The target was UPF0146 protein B2G88_15775 from Natronolimnobius baerhuensis, possibly a single domain of it.

Target sequence (residues cited without a prefix): MINYLTRFEHVVEIGIGRRTDLAVTLENAGVSVVATDITQREVPAGVEFVEDDIVDPDLAVYADADAIYARNLPPELHRPALEVAREVDTAFYFTTLGGDQPTVPVERKTVQEGTLYVAHDGDEQST

Starting antibody Fv (heavy chain H: and light chain L:, each numbered sequentially): VH: EVQLVESGGGLVQPGRSLKLSCLASGSTFYGRPMKWIRQAPGKGLEWVASIKGSAKRIYYADTVKGRFTISRDNARNTLYLQMTSLRSEDTALYYCAANYPDFPSTLMHFWGPGTVVTVSS VL: EIVLTQSPTTMAASPGEKVTLNCLASSSRRNLTWYQQKSGASPKLWIYGTFFLDSGVPNRFSGSGSGTSYSLAISSMEAEDVATYYCLHRDRYNTSTFGAGTKLELK

Here is the predicted structure of the unmutated complex.
């Protein structure tokens, strides 16, 4: 995941939870990260946090990002997150937990930790 | 590859209006972030305005905000800059620029040759 | 708004000399982009993400920097490197700012 995100200048993480390691690594690599969650979270210095619900989003949180991404994204959030990405014209990257399958059209990338899904933003039904 | 050609420049009086066009060809225009950049004679580059592929996200430099309007017609592969209340300091060569879809929206991989706008009495 | 201060305003270098062009940001930034513009031509993307050369850029070019201080370097000046170089930054509100440029001439 990190190798695909480090080319961007600004990204938003959906549902950071308690795992801040990727956000910190991206910040150290020169990528500006805004982390979101439906619950207030403490984040390390250098990472910005905004409380937001991706199913009822404040689009201003996402509007200026180059990409949005999520780790272990629950299947019910795949479509809401894609809709936000489409509305703000950003790339959308995510991974799933366990055997969960994507519920939206994706391209699959093999990474060291499993499968990275790339949702197609703005494309016609090319898959 | 994308080829960009600007048009609509000319000599206009202060306070008047002018509309610039940028025609994209050689690949799809759809979904590409587009920008207007200007360069006054003997001066440096100045970003003017940006528009994302959906035309819902639009950004302006403070120097033109409220006077200029960027728009796009994806069916005609054309970017526009409507300029109003023109001032002498708007005199410049106006470039349009675009990027690859897989790169940050702020990178400008393709540039046109520009169209000259002269604002003078 | 970020101010980018490029120095020197003009520089001359002999063939084979090392060249360093500087861009100072008014506040700490993460990444910087460089553009090359030859006389009478449209600008070209040259370096992005502070360090990465765009396709077709000669390996004698490099980018460096962090925080407020950024540089474009040429390890060995060639006549084709004569151009004006602009640094560019985008803020978090998706507004872009160019530096005033450094004109590189052949000595």
């Amino acid at each position: 995941m990190i190798n695909y995100l480090t080319r961007f200048e600004h990204v938003v993480e959906i549902g950071i939870g308690r795992r801040t390691d990727l956000a910190v690594t991206l910040e150290n690599a020169g990528v500006s990260v805004v982390a979101t969650d439906i619950t207030q979270r403490e984040v390390p210095a250098g990472v910005e946090f905004v409380e937001d619900d991706i199913v009822d989003p404040d689009l201003a949180v996402y509007a200026d990002a180059d990409a949005i991404y999520a780790r272990n994204l629950p299947p019910e959030l795949h479509r809401p997150a894609l809709e936000v990405a489409r509305e703000v014209d950003t790339a959308f990257y995510f991974t799933t937990l366990g055997g969960d399958q994507p519920t939206v059209p994706v391209e699959r990338k093999t990474v060291q930790e499993g499968t990275l899904y790339v949702a197609h933003d703005g494309d016609e039904q090319s898959t | 590859e994308v080829q960009l050609v600007e048009s609509g420049g000319g000599l206009v009086q202060p306070g008047r209006s002018l509309k610039l066009s940028c025609l994209a060809s050689g690949s799809t225009f759809y979904g590409r972030p587009m920008k207007w950049i200007r360069q006054a004679p003997g001066k440096g580059l100045e970003w003017v305005a940006s528009i994302k592929g959906s035309a819902k996200r639009i950004y302006y430099a403070d120097t033109v905000k409220g006077r200029f309007t960027i728009s796009r017609d994806n069916a005609r592969n054309t970017l526009y800059l409507q300029m109003t209340s023109l001032r002498s300091e708007d005199t410049a060569l106006y470039y349009c620029a675009a990027n690859y879809p897989d790169f940050p929206s702020t990178l400008m991989h393709f540039w046109g040759p520009g169209t000259v706008v002269t604002v003078s009495s | 708004e970020i101010v980018l201060t490029q120095s020197p305003t003009t520089m001359a270098a002999s063939p084979g000399e090392k060249v360093t062009l500087n861009c100072l940001a008014s506040s700490s930034r993460r990444n910087l982009t460089w553009y090359q513009q030859k006389s009478g031509a449209s600008p070209k993307l040259w370096i992005y993400g502070t360090f990465f050369l765009d396709s077709g850029v000669p390996n004698r070019f490099s980018g460096s920097g962090s925080g407020t201080s950024y540089s474009l370097a040429i390890s060995s000046m060639e006549a084709e490197d004569v151009a004006t170089y602009y640094c560019l930054h985008r803020d978090r509100y998706n507004t872009s700012t160019f530096g005033a440029g450094t004109k590189l001439e052949l000595k």

All structures and changes in binding were predicted by computation, and none was confirmed by measurement.

H:Y30→S was assessed, and the binder was predicted to perform like the starting design, which remained the incumbent. The tyrosine, in CDR-H1, had made no stable contact with the target, and the serine variant could not be placed with confidence. Removing the ring probably cost little because the interface had not been relying on it.

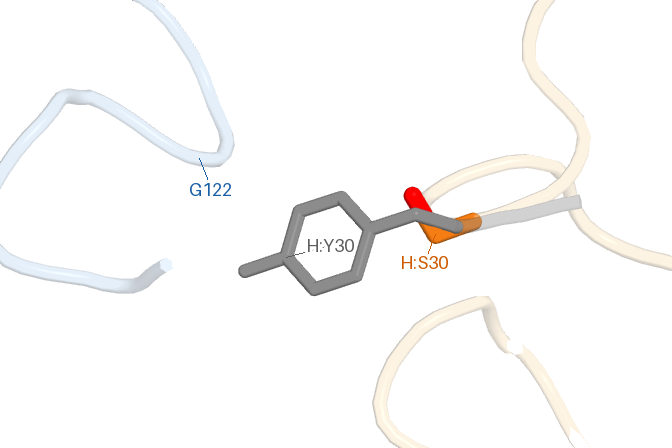
H:Y30→S near target G122, with the old side chain in gray, the new one in orange and target residues in blue. Throughout, dashed lines are the polar contacts of just the one model drawn; the text goes by what most predictions agree on, which may be fewer bonds.

After H:S54→F, the binder was expected to lose affinity relative to the incumbent, and the substitution was dropped. This CDR-H2 serine had hydrogen bonded to target D89 through both its backbone and its side chain. The variant gave no reliable model of the complex, but phenylalanine has no hydroxyl to offer a carboxylate, and its ring may have been too large for so close an approach.

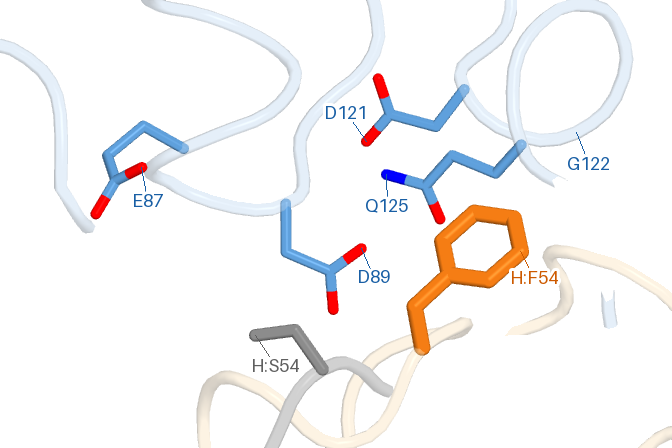
H:S54→F with target E87, D89, D121, G122 and Q125.

The modelled interaction of the L:R92→L variant lost strength against the incumbent, so the arginine stayed. From CDR-L3 it had formed a salt bridge with E48, on a target strand. How the leucine variant sat was uncertain. A shorter, uncharged side chain cannot pair with glutamate, which plausibly accounted for the loss.

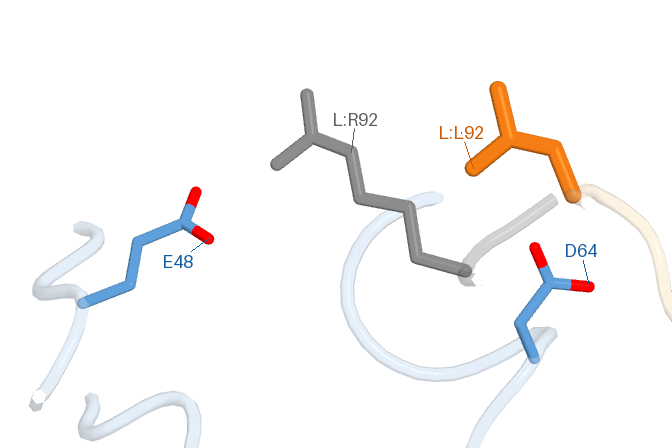
L:R92→L with target E48 and D64.

L:T33→Y was predicted to be detrimental to binding relative to the incumbent and was not kept. The threonine, in CDR-L1, had only grazed target E9, and no dependable pose emerged for the tyrosine. So faint a contact did not explain the result, although a large ring might have crowded the neighboring binder loops.

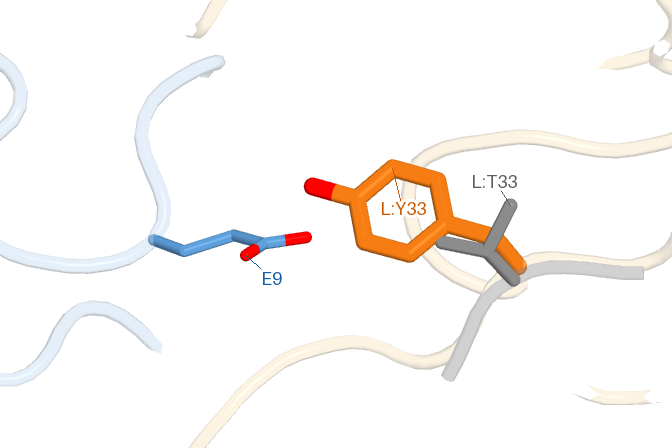
L:T33→Y beside target E9, with the variant overlaid on the earlier design's pose.

The H:S105→K change hurt predicted binding, and the incumbent stood. The serine, in CDR-H3, had lain just within reach of target D66. A lysine near an aspartate could in principle form a salt bridge, but the variant's placement was too uncertain to show one. The position may have lacked room for a long side chain, whatever its charge.

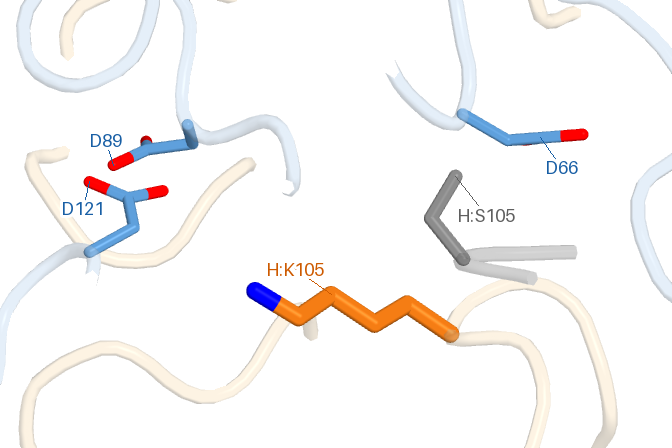
H:S105→K with target D66, D89 and D121, the variant overlaid on the earlier design's pose.

The binder was changed by L:N31→Q. Computed binding was enhanced, and this variant became the incumbent. The CDR-L1 asparagine had hydrogen bonded to the backbone of G30, in a target loop. Glutamine preserved that bond and also rested against G30, while H:Y59 gained a hydrogen bond to the backbone of target A63. Glycine leaves its main chain exposed, and the extra methylene probably let the same amide group bond there while covering more surface.

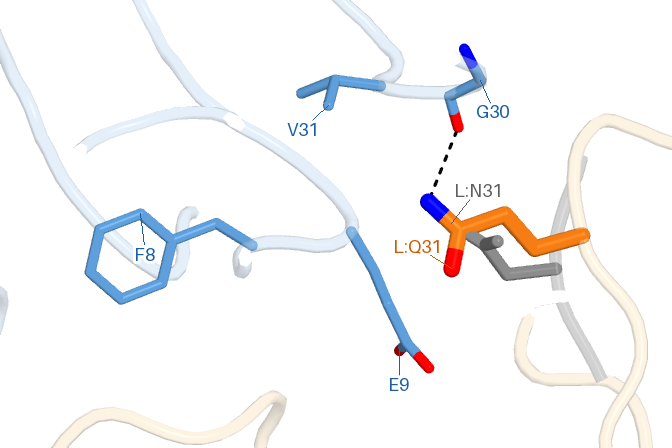
L:N31→Q with target F8, E9, G30 and V31.

H:D102→Y/L:R30→E was assessed, and the binder was predicted to underperform the incumbent by a wide margin. Both substitutions were discarded. In the incumbent, H:D102 of CDR-H3 had only brushed target R7 and F8, whereas L:R30 of CDR-L1 had formed a salt bridge with the helical E27 and lain against G30 and S32. The variant could not be modelled convincingly on the target. Turning the arginine into an acid near E27 would be expected to replace attraction with repulsion, but the tyrosine could also have contributed, and the effects were not separated.

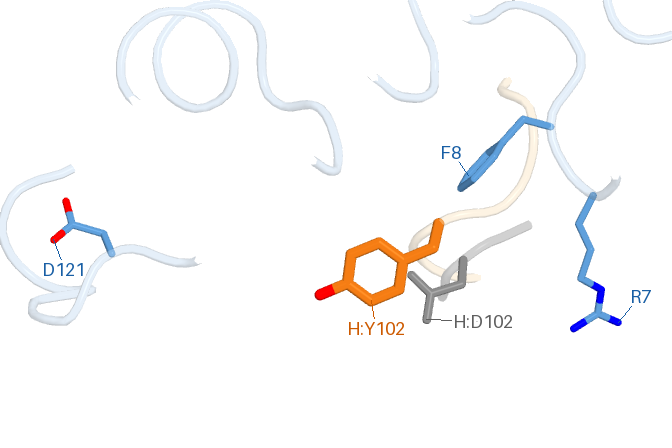
H:D102→Y with target R7, F8 and D121.

After L:R30→K, the binder was expected to match the incumbent in affinity, and the arginine was retained. Lysine reproduced its salt bridge with target E27 and its contact with G30 and S32. Elsewhere, L:R92 came to rest against target H10, and H:Y59 lost its bond to the A63 backbone. A long, positively charged side chain seemed to suffice here, with no particular need for a guanidinium group.

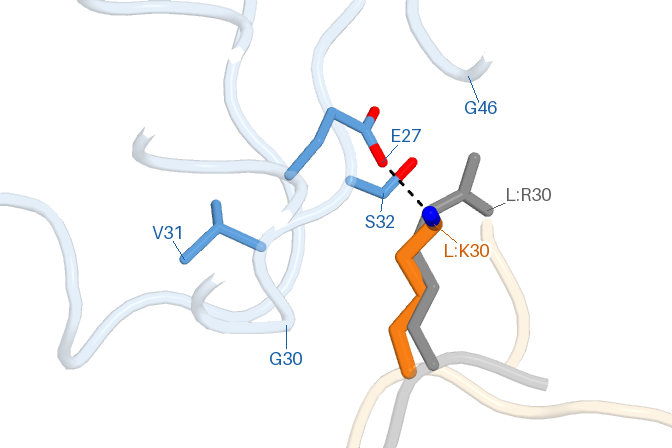
L:R30→K with target E27, G30, V31, S32 and G46.

The modelled interaction of the H:K52→L variant lost a great deal of strength against the incumbent, and the substitution was rejected. This CDR-H2 lysine had hydrogen bonded to the backbone of target A63, A65 and V88 and lain alongside D89. No trustworthy pose was found with leucine. Backbone carbonyls gathered where helices give way to loops make a good site for an ammonium group, and a hydrocarbon side chain would presumably have left them without a partner.

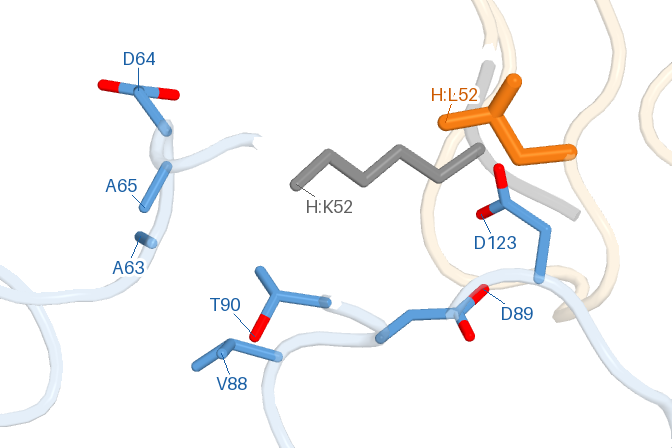
H:K52→L with target A63, D64, A65, V88, D89, T90 and D123.

H:P104→A was predicted to be highly beneficial for binding, and the variant replaced the incumbent. The proline, in CDR-H3, had sat against target R7, F8 and E9. Alanine stayed against F8 and E9 and formed a backbone-to-backbone hydrogen bond with R7. Proline lacks an amide hydrogen and restricts the main chain, so replacing it probably both supplied a donor and let the loop settle.

The neighboring residues fitted that reading. H:D102 gained a hydrogen bond to target Y93, H:F103 made contact with R7, and the backbone of H:S105 bonded to D66. In CDR-H2, the backbone of H:G53 lost a hydrogen bond to D89 and H:Y59 lost its bond to the A63 backbone, losses that the CDR-H3 gains apparently outweighed.

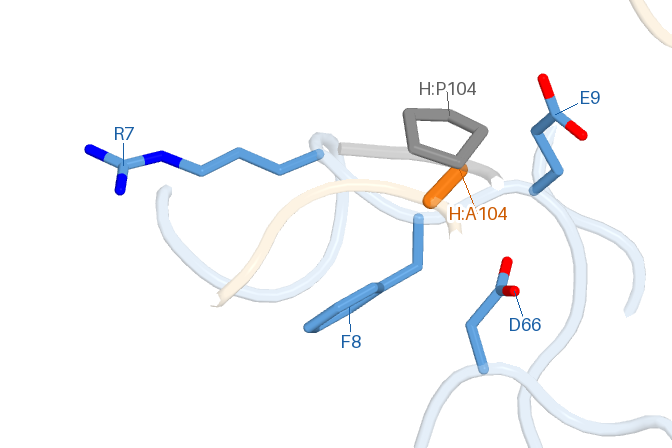
H:P104→A with target R7, F8, E9 and D66.

The H:R57→Y/L:S96→M change helped predicted binding, and both substitutions were carried forward in a new incumbent. H:R57, in CDR-H2, had leaned on target A63 without forming a salt bridge. The tyrosine covered both A63 and V88, nonpolar helical residues that suit an aromatic face. Position L:96, in CDR-L3, had no persistent target contact as either serine or methionine. The contacts therefore pointed toward the tyrosine, but neither substitution was tried alone, and an indirect effect of the methionine remained possible.

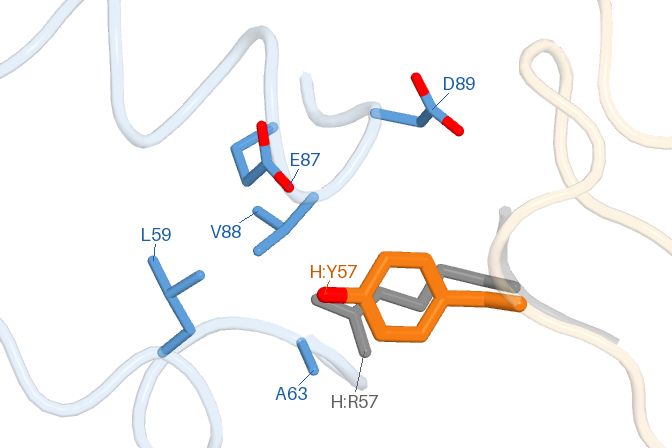
H:R57→Y with target L59, A63, E87, V88 and D89.

The binder was changed by H:G31→N. No net effect on binding was predicted, and the incumbent was kept. The CDR-H1 glycine had not engaged the target in any lasting way, and asparagine made only glancing contact with target E124. A polar side chain at the rim probably remained mostly in water and added little.

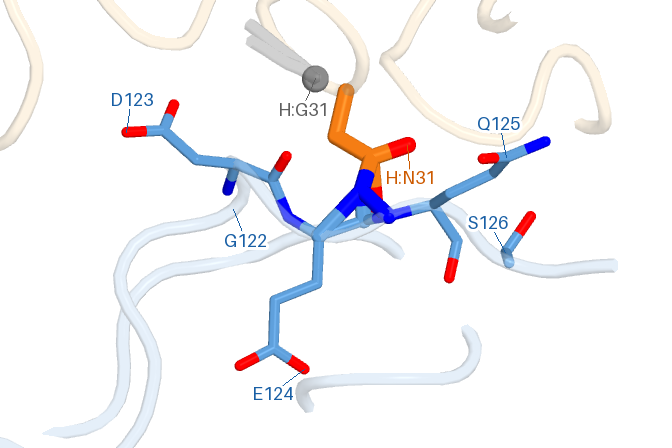
H:G31→N with target G122, D123, E124, Q125 and S126.

H:P101→I was assessed, and the binder was predicted to perform like the incumbent, so the proline stayed. It had made no consistent target contact from its place in CDR-H3, and isoleucine just reached target H120. Unlike H:104, this position did not lie closely against the target, which may be why removing a proline brought no gain here.

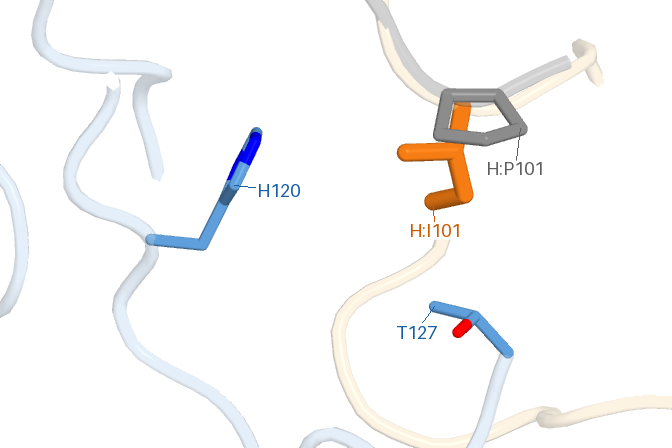
H:P101→I with target H120 and T127.

After H:Y30→N/H:K52→W, the binder was expected to show a large loss in affinity relative to the incumbent, and neither substitution was adopted. H:Y30 had skimmed target G122, D123 and Q125, and the asparagine held no regular contact. H:K52 had bonded to the backbone of A63 and V88 and rested on D89, whereas tryptophan made only marginal contact with A63 and D89. L:F52 newly met target T6. The pair was not separated, but the earlier single substitutions, neutral at H:30 and very costly at H:52, suggested that losing the lysine was the main cause.

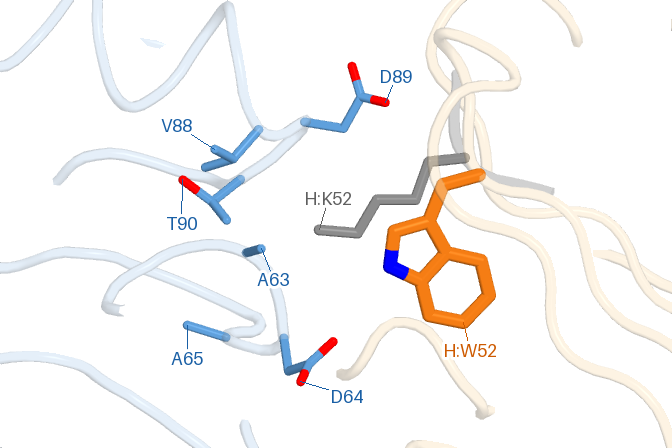
H:K52→W with target A63, D64, A65, V88, D89 and T90.

The best design overall carried H:R57→Y, H:P104→A, L:N31→Q and L:S96→M. It was predicted to bind far better than the starting design, and its interface was modelled with confidence.

Final sequence: VH: EVQLVESGGGLVQPGRSLKLSCLASGSTFYGRPMKWIRQAPGKGLEWVASIKGSAKYIYYADTVKGRFTISRDNARNTLYLQMTSLRSEDTALYYCAANYPDFASTLMHFWGPGTVVTVSS VL: EIVLTQSPTTMAASPGEKVTLNCLASSSRRQLTWYQQKSGASPKLWIYGTFFLDSGVPNRFSGSGSGTSYSLAISSMEAEDVATYYCLHRDRYNTMTFGAGTKLELK

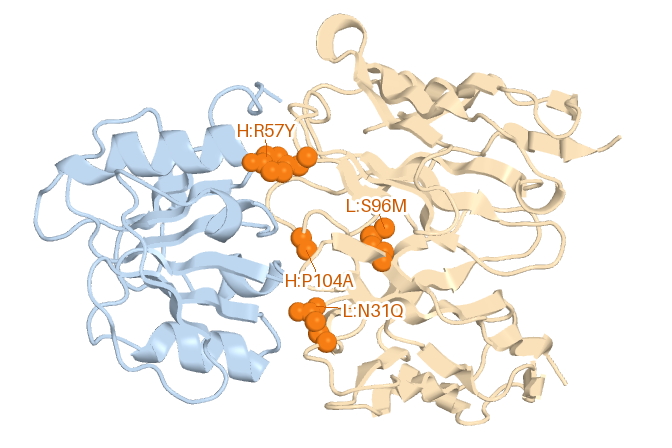
The final complex, with the target in pale blue, the binder in pale orange and the side chains that differ from the start as orange spheres.

The predictions favored a binder that met this target's acidic side chains and exposed backbone with well-placed hydrogen bond donors and positive charges. In CDR-H2, that meant lysine at H:52 for the backbone of A63 and V88, and a small hydroxyl side chain at H:54 for D89. Alongside them, H:K56 paired with E87 and H:Y59 bonded to D64. Tyrosine at H:57 suited the nonpolar patch of A63 and V88, although it was tried only together with L:M96. In CDR-H3, the preference was for alanine over proline at H:104, leaving the backbone free to bond with R7, and serine over lysine at H:105 beside D66. H:D102, H:F103 and H:T106 engaged Y93, R7 and E9, respectively.

On the light chain, the predictions favored arginine or lysine at L:30 for E27 and glutamine at L:31 for G30, while L:R90 formed salt bridges with E9 and D66. Arginine was preferred to leucine at L:92, though its early bridge to E48 was not among the final contacts. The predictions weighed against hydrophobic replacements at H:52, H:54 and L:92, against bulky side chains at L:33 and H:105, and, less certainly, against an acid facing E27. The single substitutions tried at the peripheral positions H:30, H:31 and H:101 made little difference to computed binding.